# Reshaping a nanobody against a ribonuclease P protein

The target was the ribonuclease P protein component from Bacteroidota, possibly a single domain of it, and the binder was a 122-residue nanobody.

Target sequence: MGPFSFRKSERLYKRKEIQELFEKGSSFHLYPFRVVVLRQEPPGRNHKVLISVPNRVFRKAVDRNLLKRRIREAYRLQKHKLPEGPLLLGFVYTGSKLLSFAEISQKMALAFGRIDKVLKAKRTADGTGP

Starting nanobody: QVQLQESGGGLVQAGGSLRLSCAASGNTAWIDIMGWYRQAPGKEREFVASIDIDGSTKYADSVKGRFTISRDNAKNTVYLQMNSLKPEDTAVYYCAVSLAWGAIIGSSKLYWGQGTQVTVSS

Predicted starting complex, target first:
Amino acid sequence: MGPFSFRKSERLYKRKEIQELFEKGSSFHLYPFRVVVLRQEPPGRNHKVLISVPNRVFRKAVDRNLLKRRIREAYRLQKHKLPEGPLLLGFVYTGSKLLSFAEISQKMALAFGRIDKVLKAKRTADGTGP
Amino acid sequence: QVQLQESGGGLVQAGGSLRLSCAASGNTAWIDIMGWYRQAPGKEREFVASIDIDGSTKYADSVKGRFTISRDNAKNTVYLQMNSLKPEDTAVYYCAVSLAWGAIIGSSKLYWGQGTQVTVSS
């Protein structure tokens, strides 16, 4: 299994898991994404990611699918940088423009850095230590 | 958890006006549609008005032209201006919100406030 593969098991699609992610997860906005993240408890085998492009902003399916493909590809190439202890993740596209793969990749790299900070801040707020 | 707090209810004479407010707190990052419902004694809760994050509004036929909904996205607050009030408008008014991620799972779930009493005397 290569570090850049992206299997079906890495996709977050189950209703209860999606609900848990959004209800309990830590979120932040980093244009063009609203990101939500939650540690899997009990730990699963791998990270699971949801990628959403709202049809209210992008009414043409071809545009939504293009953005989803670009976001999935950027995620696939960078996910090996995520911390161990599998996560549930959500990337919701909040921009009104069709960003290029290069722009999406750059913004995703920044989002990954902030994910680590958000997870550490959650631990401090729960009183479990530094 | 989104928490909703209504205010502005009270007693008013027919023909009068009231302004309801609902402030959202807690996990507000995903709020999408905000609105008002009402429930008179012995009746089912009914839709009054809603406003989405882009400002698009919907109204029940019984309140069109008399009630105006608005929202302040920076404050996560929705307002209902109620003019030309009638005794038939007497009800508990409930603030309700939907969350943007609900559509991802095909959910139309609403999150509710505690309600505020509006009483219109003849």

Numbering runs sequentially along each chain, without an antibody scheme. All structures and changes in binding described here were computed, not measured.

The site combined helical target residues (Arg15, Ile18, Gln19, Phe22, Glu23), neighbouring strands (including Ser27, Arg34, Val36, Leu50, Ser52 and Val92) and a loop bearing Arg56. In the nanobody's CDR1, Ala29 made a backbone hydrogen bond to target Arg34, while Trp30 rested against Phe22, Arg34, Val36 and Val92. In CDR2, Asp54 formed a salt bridge with target Arg56. From CDR3, Trp101 and Ile105 lay along the target's helical surface, and Ile104 met its Ile18, Phe22, Leu50 and Ser52.

Every swap below was made in the nanobody and judged against the running best, initially the starting design.

## Trial 1: Gly102Leu/Ile105Leu

With Gly102Leu/Ile105Leu in CDR3, the modelled interface improved, and this became the running best. Leu105 reproduced isoleucine's interactions, lying against target Arg15 and Ile18 and making a backbone hydrogen bond to Arg15. Position 102 had no lasting contact before or after. Replacing glycine may have stiffened the loop, but the contacts do not explain the gain.

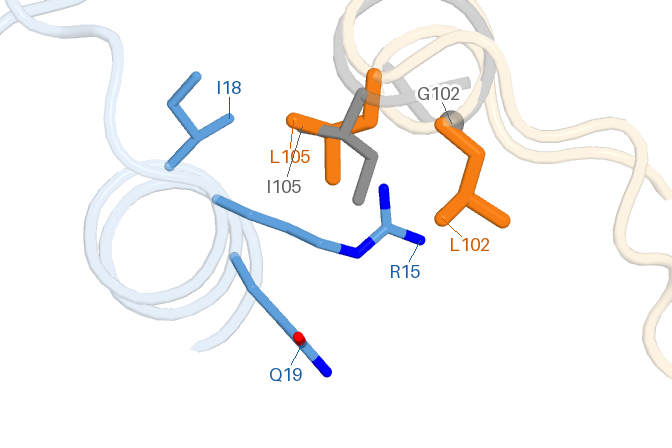
Ile105Leu and Gly102Leu with target Arg15, Ile18 and Gln19, showing old side chains in gray, new ones in orange and target residues in blue. Here and below, any dashes link polar atoms that lie close in one sampled model; the text goes by what most predictions agree on, which may be fewer bonds.

## Trial 2: Ala29Glu/Asp32Gly/Ser107His

Ala29Glu/Asp32Gly/Ser107His made the modelled interface deteriorate sharply. Two marginal contacts became hydrogen bonds: Glu29 to target Ser27, and His107 to target Arg15, which it also leaned against. However, Gly32 lost aspartate's light touch on target Arg56, and the unchanged Asp54 lost its salt bridge. Giving up acidic partners for that arginine may have outweighed the new bonds.

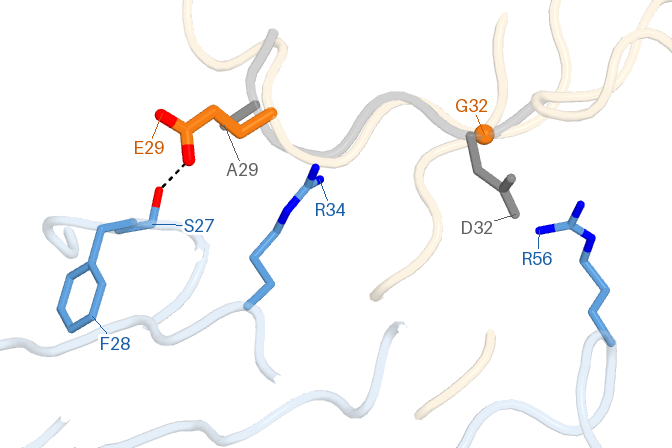
Ala29Glu and Asp32Gly with target Ser27, Phe28, Arg34 and Arg56.

## Trial 3: Asn27Arg/Trp30Gln

After Asn27Arg/Trp30Gln in CDR1, the modelled interface deteriorated severely, and the nanobody could not be placed reliably. Asn27 had hydrogen-bonded to the backbone of target Glu23, while Trp30 had covered target Phe22, Ser27, Arg34, Val36 and Val92. Polar glutamine is probably a poor substitute for a broad ring on this largely nonpolar patch, although the arginine may share the blame.

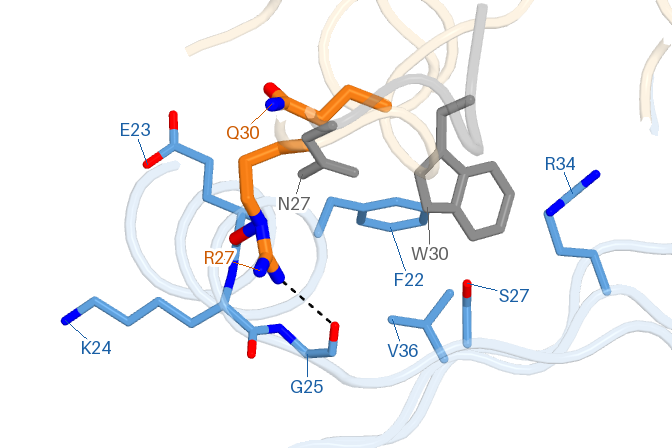
Trp30Gln and Asn27Arg with target residues including Phe22, Glu23, Ser27, Arg34 and Val36.

## Trial 4: Asp54Tyr/Leu105Tyr

The pair Asp54Tyr/Leu105Tyr caused a large deterioration in the modelled interface. Tyr54 traded the salt bridge to target Arg56 for contact with Val57. Tyr105 still met target Arg15 and Ile18, but without the backbone hydrogen bond. The rings thus supplied surface contact at the expense of two polar links, either of which could have mattered.

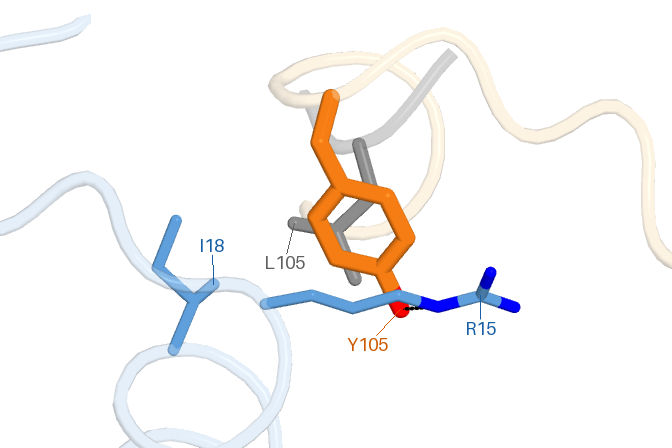
Leu105Tyr with target Arg15 and Ile18.

## Trial 5: Asn27Arg/Trp30Met/Trp101Met

With Asn27Arg/Trp30Met/Trp101Met, the modelled interface deteriorated greatly, leaving no dependable binding geometry. Besides replacing the hydrogen-bonding Asn27, these swaps removed both tryptophans that contacted target Phe22, with Trp101 also having spanned Gln19 and Glu23. Methionine is hydrophobic but narrow and flexible, so hydrophobicity alone may be insufficient here. The three effects could not be separated.

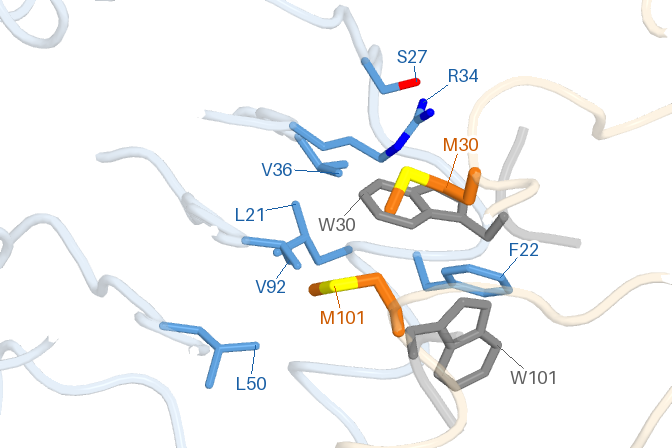
Trp30Met and Trp101Met with target residues including Phe22, Arg34, Val36 and Val92.

## Trial 6: Leu102Gly/Leu105Ile/Lys109Gly

Leu102Gly/Leu105Ile/Lys109Gly led the modelled interface to deteriorate markedly. Ile105 kept target Arg15 and Ile18 and reached Gln19, but the backbone hydrogen bond disappeared. Positions 102 and 109 made no persistent contact in either form. This variant was simply the starting design plus Lys109Gly, so a glycine there may have loosened CDR3.

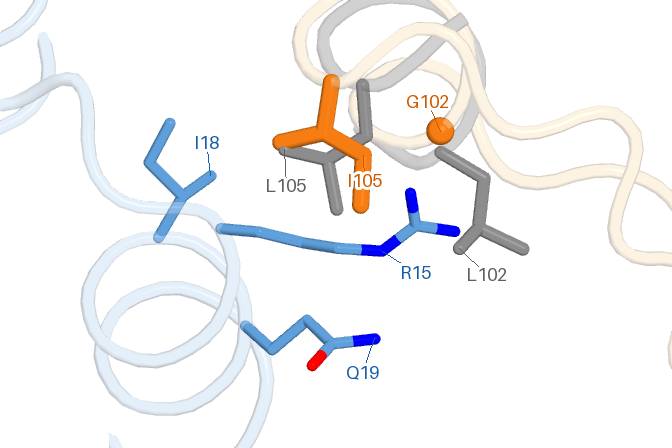
Leu105Ile and Leu102Gly with target Arg15, Ile18 and Gln19.

## Trial 7: Asn27Ile/Asp52Gln

The modelled interface deteriorated with Asn27Ile/Asp52Gln. Nonpolar Ile27 could not replace asparagine's hydrogen bond to the backbone of target Glu23. Gln52 bonded to target Arg56, which Asp52 had only grazed, but Asp54's salt bridge vanished. In CDR3, Trp101 gained target Arg15 and lost Glu23, and Leu105 lost its backbone hydrogen bond, suggesting a wider shift in the fit.

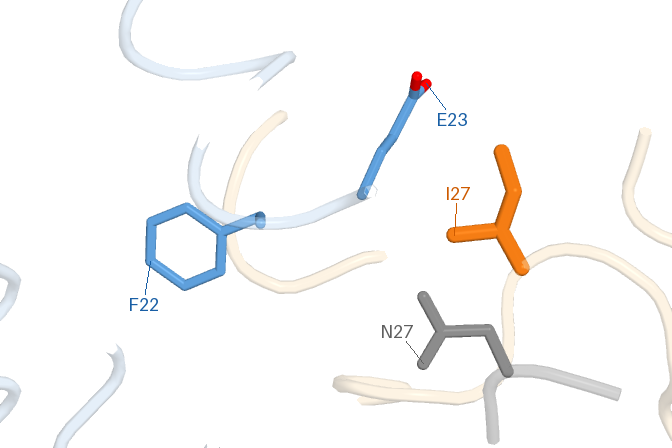
Asn27Ile with target Phe22 and Glu23.

## Trial 8: Trp30Ser/Leu105Phe/Ser107Lys

Combining Trp30Ser/Leu105Phe/Ser107Lys produced a steep deterioration in the modelled interface, with no trustworthy placement. Serine is far too small to cover the patch around target Phe22 as Trp30 had. The other swaps put a bulky ring and a positive charge at positions that had adjoined target Arg15, itself positive. Any of these could have contributed.

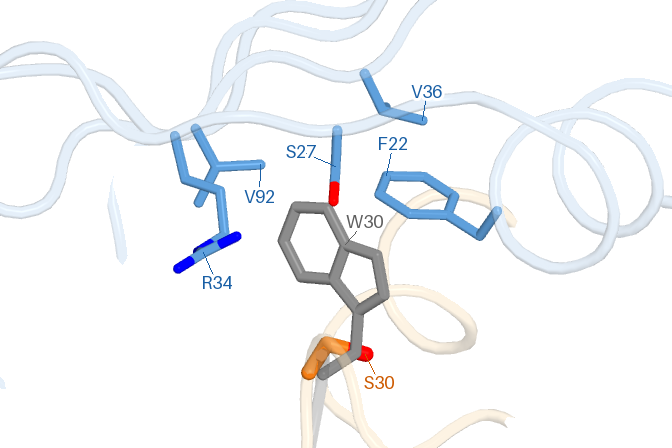
Trp30Ser with target Phe22, Ser27, Arg34, Val36 and Val92, the variant overlaid on the earlier design's pose.

## Trial 9: Asp32Tyr/Asp52Ala/Asp54Ala

Under Asp32Tyr/Asp52Ala/Asp54Ala, the modelled interface deteriorated. All three aspartates near target Arg56 were gone, including the one forming the salt bridge. Tyr32 settled against the arginine, but neither alanine held a contact, and Ile104 slipped off target Phe22. An aromatic neighbour apparently did not make up for the missing charges.

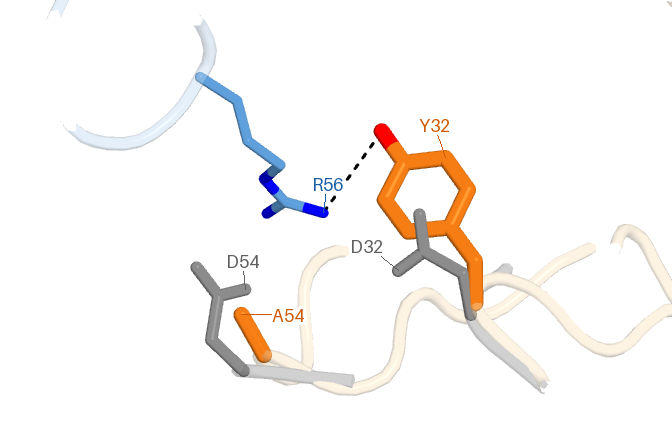
Asp32Tyr and Asp54Ala with target Arg56.

## Trial 10: Asp52Arg/Ile104Tyr

Asp52Arg/Ile104Tyr brought a major deterioration in the modelled interface. Arg52 put a positive charge close to target Arg56, where an acid had been, making repulsion a plausible cause. Tyr104 retained isoleucine's contacts with target Phe22, Leu50 and Ser52 and added Val92. Whether the larger ring helped or hurt remained unresolved.

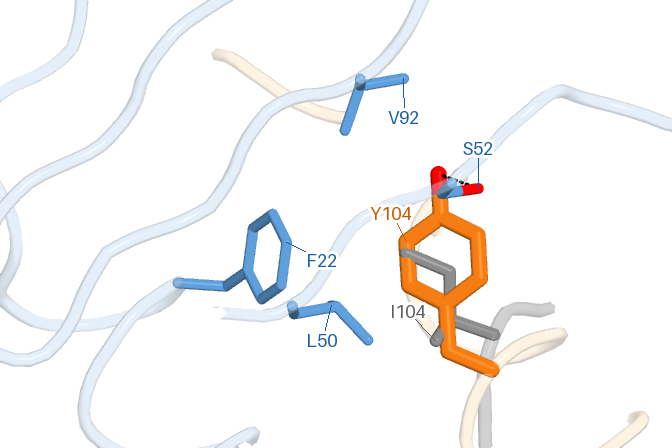
Ile104Tyr with target Phe22, Leu50, Ser52 and Val92.

## Trial 11: Ala100Ser/Ala103Glu/Leu105Ile

The CDR3 swaps Ala100Ser/Ala103Glu/Leu105Ile improved the modelled interface and became part of the running best. Ile105 added target Gln19 to Arg15 and Ile18, this time keeping the backbone hydrogen bond. Ile104 gained target Ile18, although Asn27 lost its bond to the Glu23 backbone. Position 100 still made no steady contact, and Glu103 merely brushed target Asn55. A snugger loop is a reasonable inference, but isoleucine had also appeared in trial 6 and cannot take sole credit.

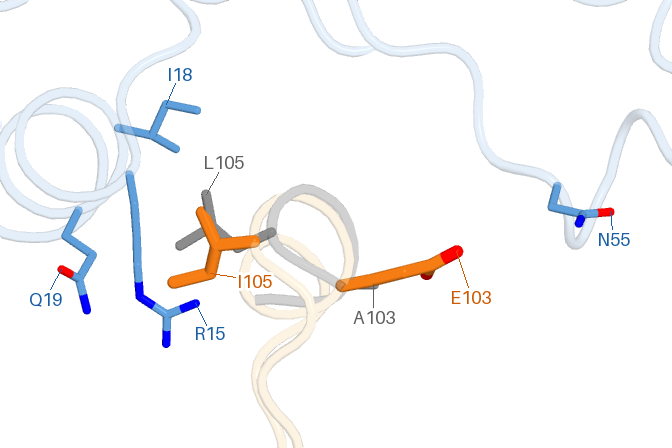
Leu105Ile and Ala103Glu with target Arg15, Ile18, Gln19 and Asn55.

## Trial 12: Ala29Trp/Trp30Gln/Ile104Gly

Following Ala29Trp/Trp30Gln/Ile104Gly, the modelled interface deteriorated drastically and the binding position became uncertain. Ala29 had rested on target Arg34, while Trp30 and Ile104 had both engaged target Phe22 and its nonpolar neighbours. Glutamine and glycine probably left that surface poorly covered, and a tryptophan one position earlier did not rescue the design.

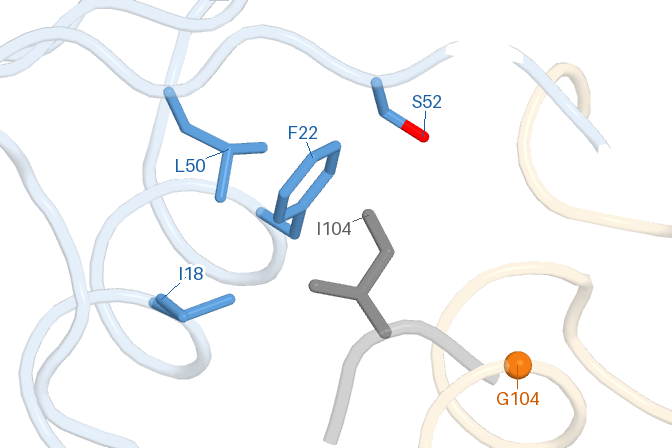
Ile104Gly with target Ile18, Phe22, Leu50 and Ser52, the variant overlaid on the earlier design's pose.

## Trial 13: Ile104Thr/Ile105Pro

With Ile104Thr/Ile105Pro, the modelled interface deteriorated heavily, and no convincing arrangement emerged. Threonine offers less nonpolar surface to target Ile18, Phe22 and Leu50 than Ile104 did. Proline restricts the backbone and lacks an amide hydrogen, so it may have disturbed the hydrogen bond from position 105 to target Arg15.

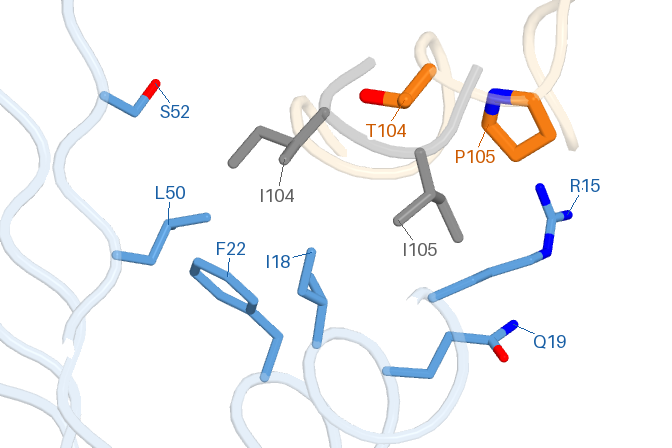
Ile104Thr and Ile105Pro with target Arg15, Ile18, Gln19, Phe22, Leu50 and Ser52, the variant overlaid on the earlier design's pose.

## Trial 14: Ala29Phe/Ser108Thr

With Ala29Phe/Ser108Thr, the modelled interface improved, and both swaps joined the running best. Where alanine had met only target Arg34, Phe29 also spread across the target's Ser27, Phe28 and His29. Neighbouring Trp30 gained contact with target Ser27, including a hydrogen bond. Position 108 had no steady contact either way, so broader coverage of the strands is the likelier explanation, though the swaps were not tested apart.

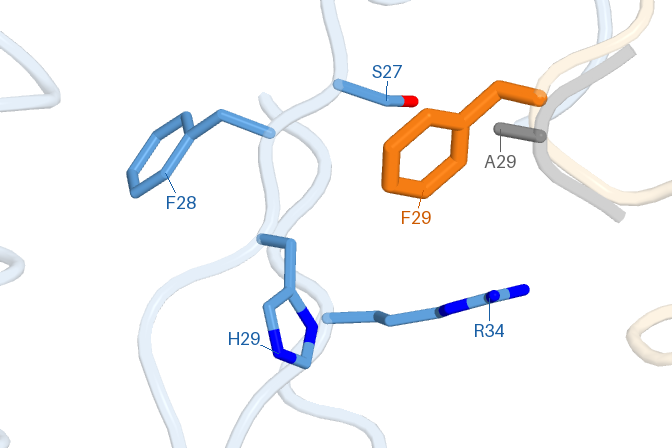
Ala29Phe with target Ser27, Phe28, His29 and Arg34.

## Trial 15: Trp30Phe/Ile104Leu

The chemically conservative pair Trp30Phe/Ile104Leu made the modelled interface deteriorate sharply. Phe30 kept target Phe22, Ser27 and Val36 but lost Arg34 and Val92. Lacking tryptophan's ring nitrogen, it also lost the hydrogen bond to Ser27. Leu104 kept target Phe22 and Leu50 but lost Ile18 and Ser52, while Ile105 lost Gln19. Side-chain shape appeared to matter as well as chemical class.

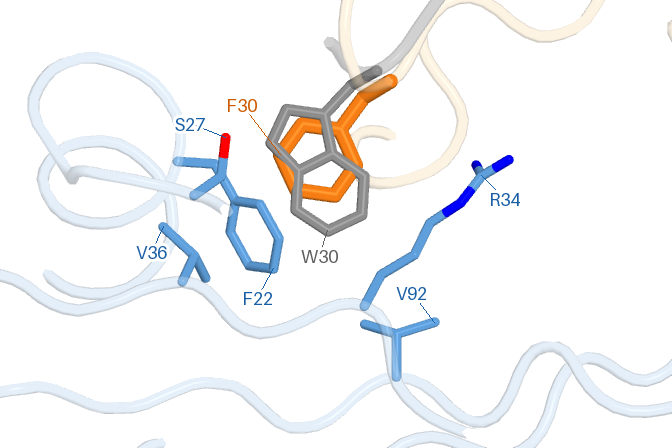
Trp30Phe with target Phe22, Ser27, Arg34, Val36 and Val92.

## The resulting design

The best design came from trial 14 and carried Ala29Phe/Ala100Ser/Gly102Leu/Ala103Glu/Ser108Thr, with position 105 back at isoleucine. Its interface was predicted confidently and was much improved over the start. In this model, Asp32 supplied the salt bridge to target Arg56, and Asn27 hydrogen-bonded to the backbone of target Phe22.

Final nanobody: QVQLQESGGGLVQAGGSLRLSCAASGNTFWIDIMGWYRQAPGKEREFVASIDIDGSTKYADSVKGRFTISRDNAKNTVYLQMNSLKPEDTAVYYCAVSLSWLEIIGSTKLYWGQGTQVTVSS

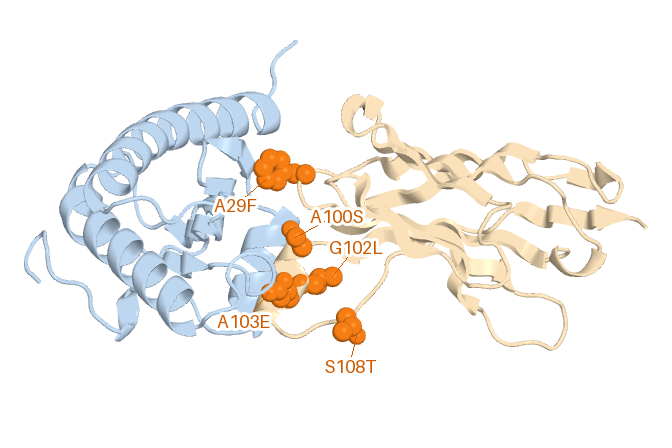
The final complex, with the target in pale blue, the nanobody in pale orange and side chains differing from the start as orange spheres.

## What the target wants from a binder

The predictions favor surrounding target Phe22 with well-fitted hydrophobic side chains: tryptophan at nanobody positions 30 and 101, and isoleucine at 104. Every variant replacing one of these fared much worse, though always alongside other swaps. They also favor phenylalanine at 29 to cover the target's strands, and isoleucine or leucine at 105 with its backbone bond to target Arg15 intact.

At the edges, the predictions favor a hydrogen-bonding asparagine at nanobody position 27 and aspartates at 32, 52 and 54, facing target Arg56. They argue against placing positive charge beside that arginine, shrinking the hydrophobic residues, adding glycine or proline to CDR3, or accepting a new contact at the cost of an established salt bridge.